Target, ribosome maturation factor RimM from Staphylococcus aureus: MRVEVGQIVNTHGIKGEIKVKSNSDFTDVRFQPGQVLTVVHNNNDLEYTVKSHRVHKGLHMLTFEGINNINDIEHLKGSSIYQERDHEDIVLEENEFYYSDIIGCAVFDDQKTPIGRVINIFETGANDVWVIKGSKEYLIPYIADVVKEVDVENKKIIITPMEGLLD

Starting design, a 69-residue minibinder: GLTRRERFLAFLRRLREAVRLYREIERRRGESDEDRRRRVAGQRVRPGSPEAVLSPENAAEVERVRAAQ

Structure prediction before any mutation:
């Protein structure tokens, strides 16, 4: 599956460098020279190979192979940039998951009682919050005391219903 | 000091408030749930720490979100 990895917010200079805003993880891998990125412009997928990458004031500054003039890239301002989510040089740690793999998982308590399904995830600070829709909406923090098992292959999550959690 | 149970309940209250404030901001900006899912699809989730439940960073982040109203 492809995922959004950034958005072109402006050009920089006259030699085809672009400013990219990105909240994506792994930009140190995804934006390396030689990486292929897909820019979606007017419903067309345009593939570019990264020539150079630097970070300046929180923005990702990219150039593409074969693009040396602002006239060749300027029209892409505002476009979103995509890449294949799974990447050979990206290895998730044992208890790390892509958000896209958590959305839609069925959630059970430790007695195998169905609780609901994950419909969204919020970034509220130091802890991610999983929104689970069942009999009502539940807000579940992803911490070890609460989330006991995550099985993305079977789309199954097991939680411990600590006091107050399902209120 | 507070027991572990009391700290967890306090964390849940703060977490719920942060989510309400965050949703309010998104609603005012017109971001749909689908737009959010698309924006975060390539991000990773990591387990938090029990100490992080009451960290000054968590409290400060909630206050920053509240002040943005």
């Amino acid at each position: 599956m492809r995922v959004e990895v950034g958005q072109i917010v402006n050009t920089h200079g006259i030699k085809g460098e672009i400013k990219v805003k990105s909240n994506s993880d792994f930009t140190d891998v995804r934006f390396q020279p030689g990486q292929v990125l897909t820019v979606v412009h007017n419903n067309n997928d345009l593939e570019y190979t990264v020539k150079s990458h630097r970070v300046h004031k929180g923005l990702h500054m990219l150039t593409f192979e074969g693009i040396n003039n602002i006239n060749d890239i300027e029209h892409l301002k505002g476009s979103s940039i995509y890449q294949e989510r799974d990447h050979e040089d990206i290895v998730l740690e044992e208890n790390e998951f892509y958000y896209s793999d958590i959305i839609g998982c069925a959630v059970f308590d430790d007695q195998k009682t169905p609780i609901g399904r994950v419909i969204n995830i919020f970034e509220t600070g130091a802890n991610d919050v999983w929104v689970i829709k069942g009999s009502k909406e539940y807000l579940i923090p992803y911490i070890a005391d609460v989330v006991k098992e995550v099985d993305v292959e079977n789309k199954k999550i097991i939680i411990t219903p600590m006091e107050g959690l399902l209120d | 000091g507070l027991t572990r149970r009391e700290r967890f309940l306090a964390f849940l209250r703060r977490l719920r408030e942060a989510v309400r404030l965050y949703r309010e901001i998104e609603r005012r900006r017109g971001e749909s749930d689908e737009d959010r899912r698309r924006r975060v699809a390539g991000q990773r989730v990591r387990p938090g720490s029990p100490e992080a439940v009451l960290s000054p960073e968590n409290a400060a982040e909630v206050e920053r979100v509240r002040a943005a109203q």

The binder's first helix lay across a largely hydrophobic target surface that included Phe122, Val129, Leu139 and Pro141. Its second helix reached target Tyr99, Ile103 and Phe122, and a short strand around binder Val45 paired with the backbone of target Phe97. All structures were predicted and all binding outcomes inferred from them, with nothing measured.

## Trial 1: position 50

In the model, isoleucine in place of Pro50 appeared to leave the binder slightly better at binding, and the swap was kept. Proline, in the third helix, had made no lasting contact, whereas isoleucine rested against target Asp145. That extra packing may explain the small gain.

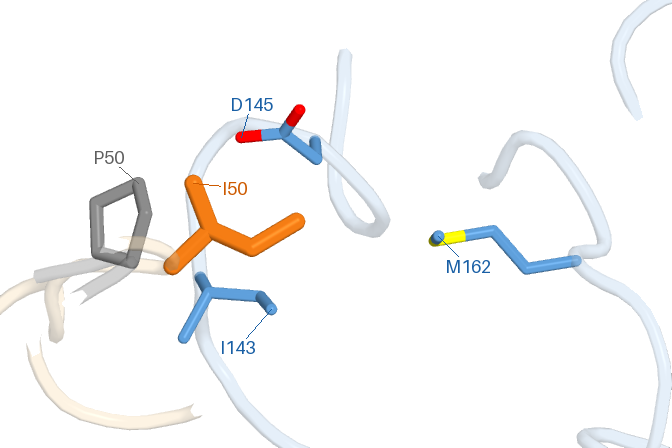
Pro50 (gray) swapped for isoleucine (orange), near target Ile143, Asp145 and Met162 (blue). Dashes in these pictures mark polar contacts in a single prediction; the text counts only contacts that most of the models share.

## Trial 2: positions 11, 36, 43 and 47

Judged against the best design so far, alanine in place of Phe11 and tyrosines in place of Arg36, Gln43 and Pro47 conferred greatly diminished predicted binding. No reliable complex emerged, and the swaps were dropped. Phe11 had touched target Pro141, Pro47 had touched target Tyr142, and Arg36 and Gln43 had both supplied hydrogen bonds. With so much disturbed, no single swap could be blamed.

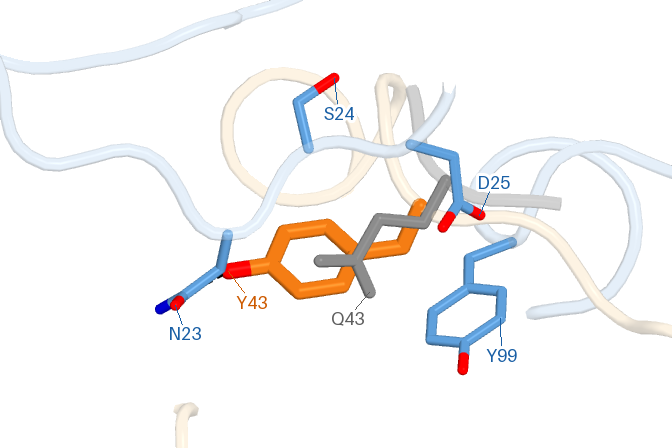
Tyrosine in place of Gln43, with target Asn23, Ser24, Asp25 and Tyr99.

## Trial 3: positions 11 and 44

Tyrosine in place of Phe11 and isoleucine in place of Arg44 made predicted binding little different, and neither was kept. In the strand, Ile44 gave up arginine's salt bridge to target Glu96 but added packing against target Leu92, Phe97 and Tyr98. In the first helix, Tyr11 held target Pro141 and lost Asn127. The gains and losses may have cancelled.

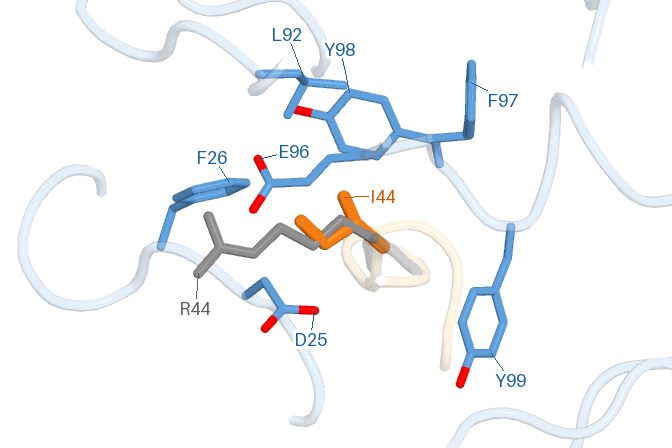
Isoleucine in place of Arg44, with target Phe26, Leu92, Glu96 and Tyr98.

## Trial 4: positions 11 and 40

The computed outcome of histidine in place of Phe11 and alanine in place of Val40 was an about equally stable complex, so both were set aside. His11 exchanged phenylalanine's packing on target Asn127 and Pro141 for a hydrogen bond to that asparagine. Ala40, in the second helix, still reached target Tyr99 despite being smaller.

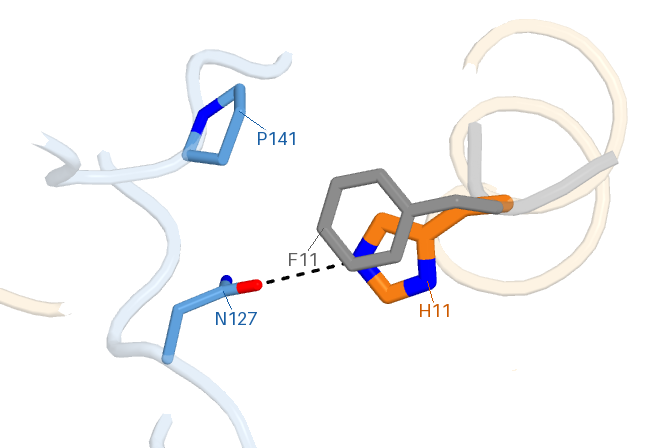
Histidine in place of Phe11, with target Asn127 and Pro141.

## Trial 5: positions 41, 44 and 46

The variant with threonine in place of Ala41, tryptophan in place of Arg44 and tyrosine in place of Arg46 was predicted to engage the target less strongly than the best design so far. It was dropped. Thr41 touched target Val3 but lost the backbone hydrogen bonds to target Ser100. Trp44 gained packing but lost the salt bridge to target Glu96, and Tyr46 lost a backbone hydrogen bond to target Asp128. Removing two positive charges beside this acidic patch may have contributed.

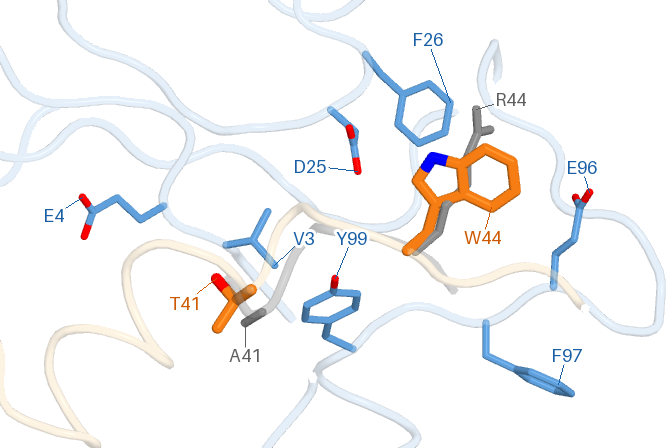
Tryptophan and threonine in place of Arg44 and Ala41, with target Val3, Asp25, Phe26 and Glu96.

## Trial 6: positions 22, 45 and 47

As modelled, glutamate in place of Tyr22, threonine in place of Val45 and methionine in place of Pro47 left the binder slightly better at binding. All three were carried forward. Threonine, shaped like valine but bearing a hydroxyl, preserved the strand pairing and added hydrogen bonds to target Asp128 and Trp130. Met47 extended proline's contacts with target Asn95 and Tyr142 to Ile143 and Ala144. Glu22 kept target Phe122 but lost Thr124. The swaps' separate contributions were not resolved.

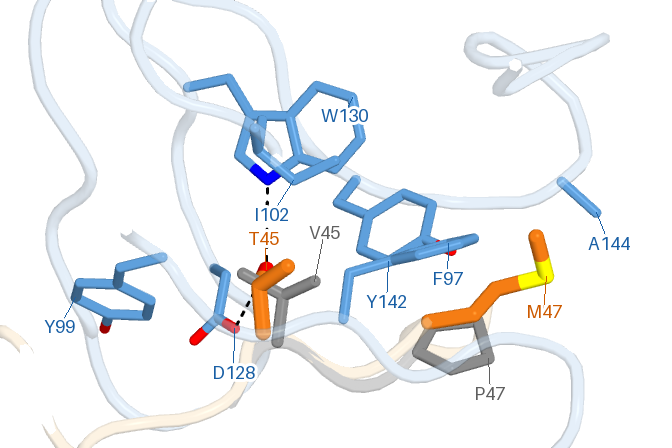
Threonine and methionine in place of Val45 and Pro47, with target Phe97, Asp128, Trp130 and Tyr142.

## Trial 7: position 50

Relative to the best design so far, arginine in place of Ile50 conferred no clear change in predicted binding, and isoleucine stayed. Packing against target Ile143 and Asp145 gave way to a salt bridge with that aspartate, apparently an even trade.

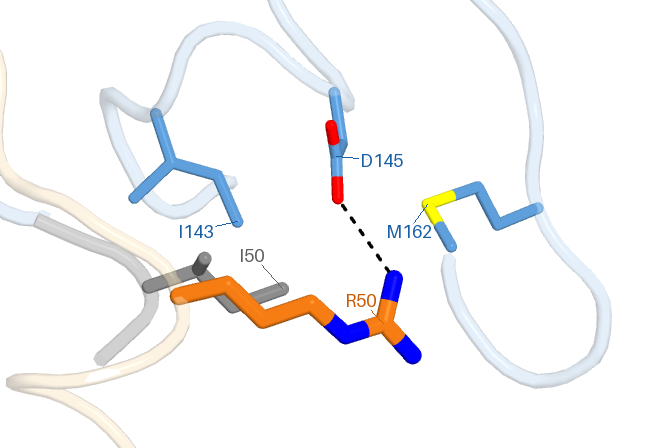
Arginine in place of Ile50, with target Ile143, Asp145 and Met162.

## Trial 8: positions 7, 36, 43 and 49

Glutamine in place of Arg7, histidine in place of Arg36, arginine in place of Gln43 and glutamate in place of Ser49 made predicted binding far weaker. The binder could not be placed reliably, and the set was discarded. Arg7 and Ser49 had made little or no contact, while Arg36 had hydrogen-bonded to target Asn120 and Ile121, and Gln43 to target Asn23 and Tyr99. The old contacts alone could not identify the cause.

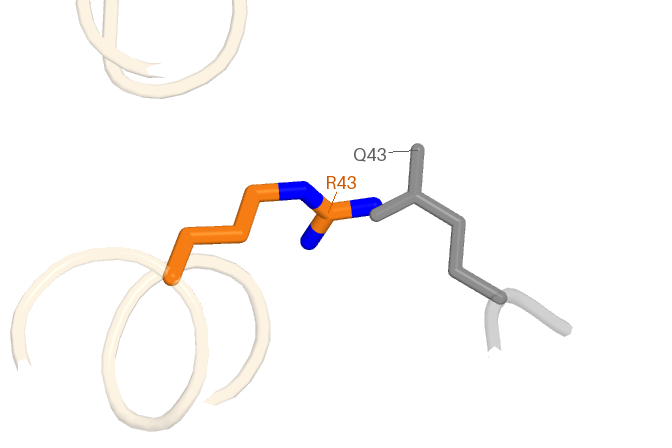
Arginine in place of Gln43, with the old binder laid onto the new pose and no target residue near enough to draw.

## Trial 9: positions 12 and 22

The predicted outcome of tyrosine in place of Leu12 and isoleucine in place of Glu22 was a less stable complex, and both were dropped. Ile22 touched target Phe122 as glutamate had. Leu12 had rested on target Gly164 and Leu165, whereas tyrosine left Gly164 and reached target Leu139 and Pro141. Binder Phe11 and Leu15 both lost contact with that proline, suggesting that the larger ring displaced its neighbours in the first helix.

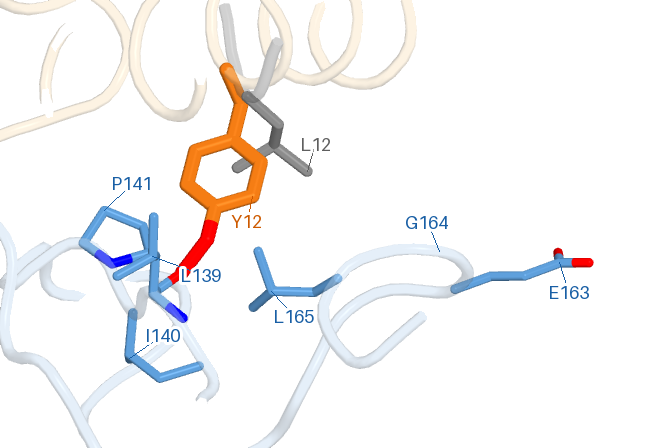
Tyrosine in place of Leu12, with target Leu139, Pro141, Gly164 and Leu165.

## Trial 10: position 36

With serine in place of Arg36, the binder was predicted to engage the target far less strongly than the best design so far, so arginine stayed. From the second helix, arginine had hydrogen-bonded to target Asn120 and the Ile121 backbone and lain against target Phe122. The short serine only grazed Asn120. Losing those contacts without a compensating swap probably contributed to the drop.

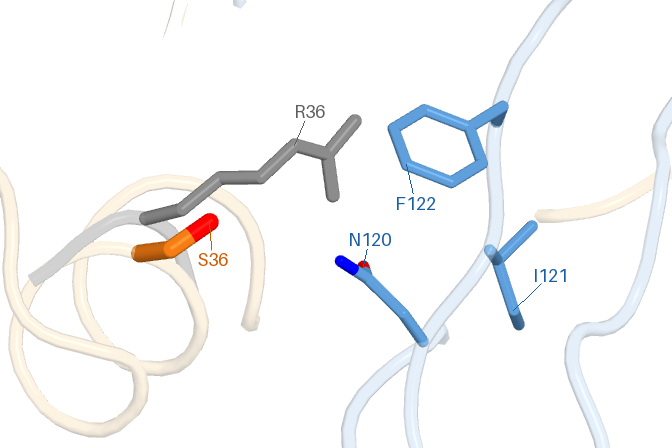
Serine in place of Arg36, with target Asn120, Ile121 and Phe122.

## Trial 11: positions 22 and 36

In the model, tyrosines in place of Glu22 and Arg36 appeared to leave the binder far worse at binding, and neither was kept. Both old residues had touched target Phe122, so two large rings might have competed for room there. With no trustworthy pose to inspect, that remained a guess.

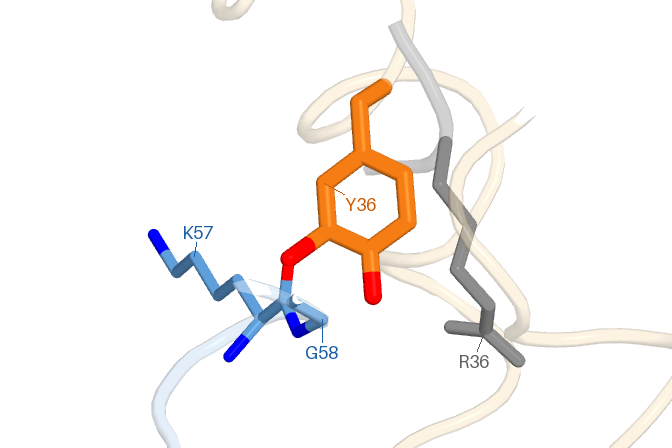
Tyrosine in place of Arg36, with the old binder laid onto the new pose, near target Lys57 and Gly58.

## Trial 12: positions 40, 41 and 43

Judged against the best design so far, leucine in place of Val40, serine in place of Ala41 and arginine in place of Gln43 conferred essentially no change in predicted binding. None was kept. Leu40 reached target Asn23 as well as Tyr99, and Ser41 added a hydrogen bond to the target Glu4 backbone. Arg43 gained a salt bridge to target Glu123 but lost a side-chain hydrogen bond to target Tyr99. Binder Arg39 also lost its bond to target Asn23, perhaps helping to offset the gains.

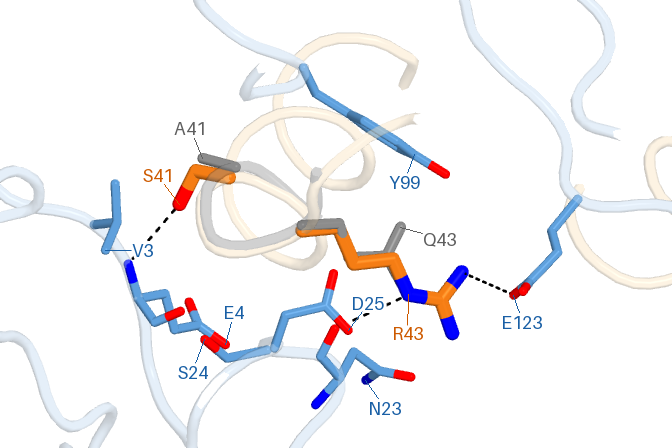
Arginine and serine in place of Gln43 and Ala41, with target Glu4, Asn23, Tyr99 and Glu123.

## Trial 13: positions 36 and 41

Valine in place of Arg36 and glutamine in place of Ala41 made computed binding about the same, and the pair was set aside. Like serine earlier, Val36 lost arginine's contacts and only brushed target Asn120. Gln41 kept target Val3 and added packing and a backbone hydrogen bond with target Ser100. That may have compensated, but the contacts did not fully explain why this variant fared so differently from the serine one.

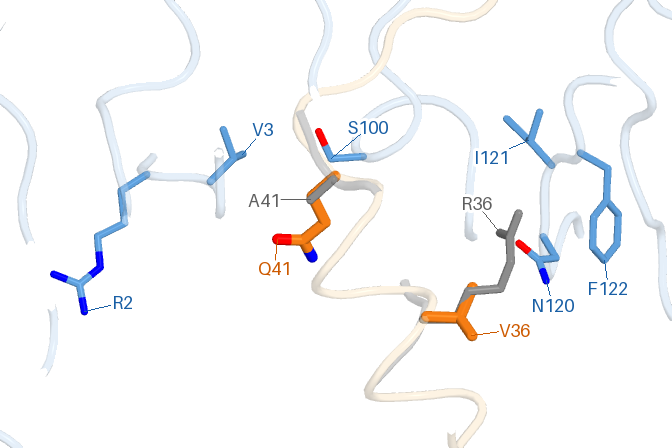
Glutamine and valine in place of Ala41 and Arg36, with target Val3, Ser100, Asn120 and Phe122.

## Trial 14: positions 12, 33, 48 and 50

The modelled outcome of arginine in place of Leu12, glutamine in place of Asp33, valine in place of Gly48 and histidine in place of Ile50 was a greatly destabilized complex. All were dropped. Arg12 hydrogen-bonded to the target Gly164 backbone but lost leucine's packing, and His50 lost target Ile143. Val48 kept the backbone bond to target Tyr142 and newly touched target Asn127, while position 33 had little contact to lose. Lost hydrophobic packing or strain from replacing a loop glycine were plausible causes, neither isolated.

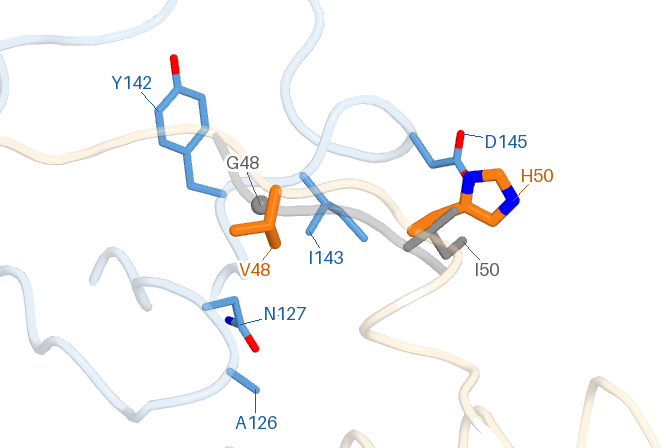
Valine and histidine in place of Gly48 and Ile50, with target Asn127, Tyr142, Ile143 and Asp145.

## Trial 15: positions 36, 40, 41 and 61

The variant with tyrosine in place of Arg36, leucine in place of Val40, serine in place of Ala41 and tryptophan in place of Glu61 was predicted to engage the target more strongly than the best design so far. All four were carried forward. Tyr36, now alongside binder Glu22, lay against target Asn120 and Phe122 and preserved the hydrogen bond to the target Ile121 backbone. Leu40 and Ser41 repeated their trial 12 contacts. In the fourth helix, where glutamate had made no lasting contact, tryptophan's broad ring covered target Thr124 and Gly125. That added surface may have helped, though the credit belonged to the set.

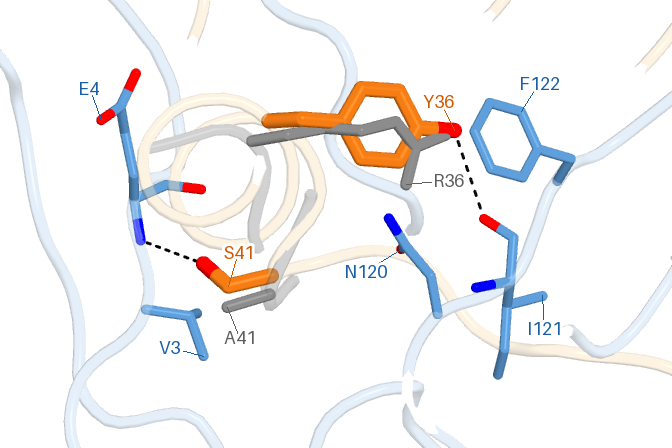
Tyrosine and serine in place of Arg36 and Ala41, with target Val3, Glu4, Asn120, Ile121 and Phe122.

## Trial 16: positions 26 and 43

In the model, arginines in place of Glu26 and Gln43 appeared to leave the binder slightly better at binding, and both were kept. Arg26 reached from the first helix to target Phe122, which glutamate had not. Arg43 again traded a hydrogen bond to target Tyr99 for a salt bridge to target Glu123, while binder Arg46 lost its own bridge to that glutamate. The new packing and more positive charge near an acidic surface may have supplied the gain.

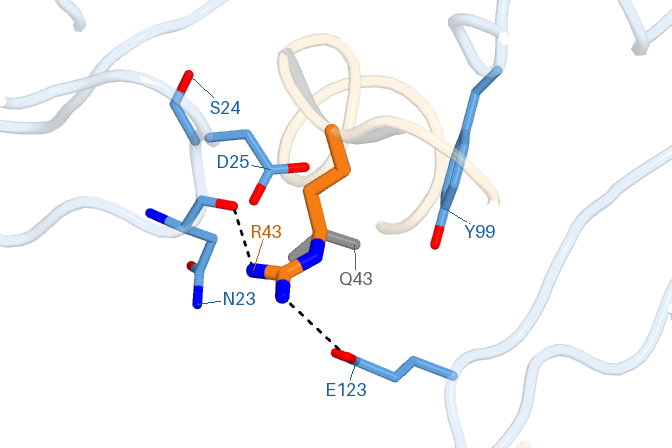
Arginine in place of Gln43, with target Asn23, Tyr99 and Glu123.

## Trial 17: positions 42 and 45

Compared with the best design so far, aspartate in place of Gly42 and valine in place of Thr45 conferred no clear change in predicted binding. Neither was kept. In the loop, Asp42 retained glycine's backbone bond to target Asp25 and added packing and a salt bridge with target Arg30. Val45, lacking the hydroxyl, lost the hydrogen bonds to target Asp128 and Trp130. The effects may have balanced.

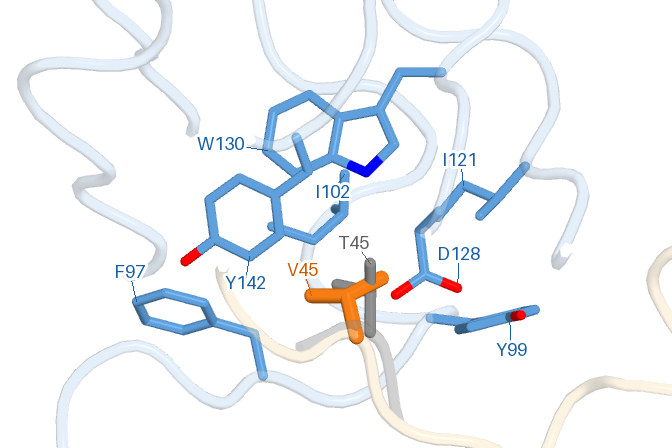
Valine in place of Thr45, with target Phe97, Asp128, Trp130 and Tyr142.

## What the predictions favored

The best design overall came from trial 16 and was predicted to bind far better than the start. It carried Glu22, Arg26, Tyr36, Leu40, Ser41, Arg43, Thr45, Met47, Ile50 and Trp61.

Final design: GLTRRERFLAFLRRLREAVRLEREIRRRRGESDEDYRRRLSGRRTRMGSIEAVLSPENAAWVERVRAAQ

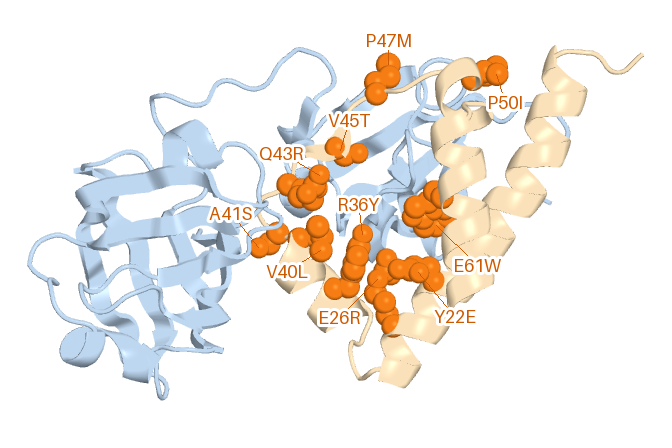
The final complex, with the target pale blue, the binder pale orange and side chains that differ from the start as orange spheres.

The predictions favored a hydrophobic face on the first helix, with binder Phe8, Leu12 and Val19 covering target Ile143, Pro141, Leu139 and Phe122. They also favored an extended segment whose backbone hydrogen-bonded to target Asp25, Tyr99, Phe97 and Tyr142. Within it, binder position 45 suited a compact branched side chain, with threonine adding hydrogen bonds, and arginines at 43 and 44 met target Glu123, Asp25 and Glu96, though neither arginine was indispensable.

Around this core, the favored designs had methionine at binder position 47, isoleucine at 50 (arginine did about as well), and the group of Tyr36, Leu40, Ser41 and Trp61. Position 36 depended on context: arginine or tyrosine could span target Asn120 to Phe122, and valine was tolerated alongside binder Gln41.

The predictions argued against serine alone at binder position 36 and tyrosines at both 22 and 36. They also disfavored sets that put tyrosine or arginine at 12, or aromatic rings at both 44 and 46. Because most swaps came in groups, these preferences applied more securely to combinations than to single residues.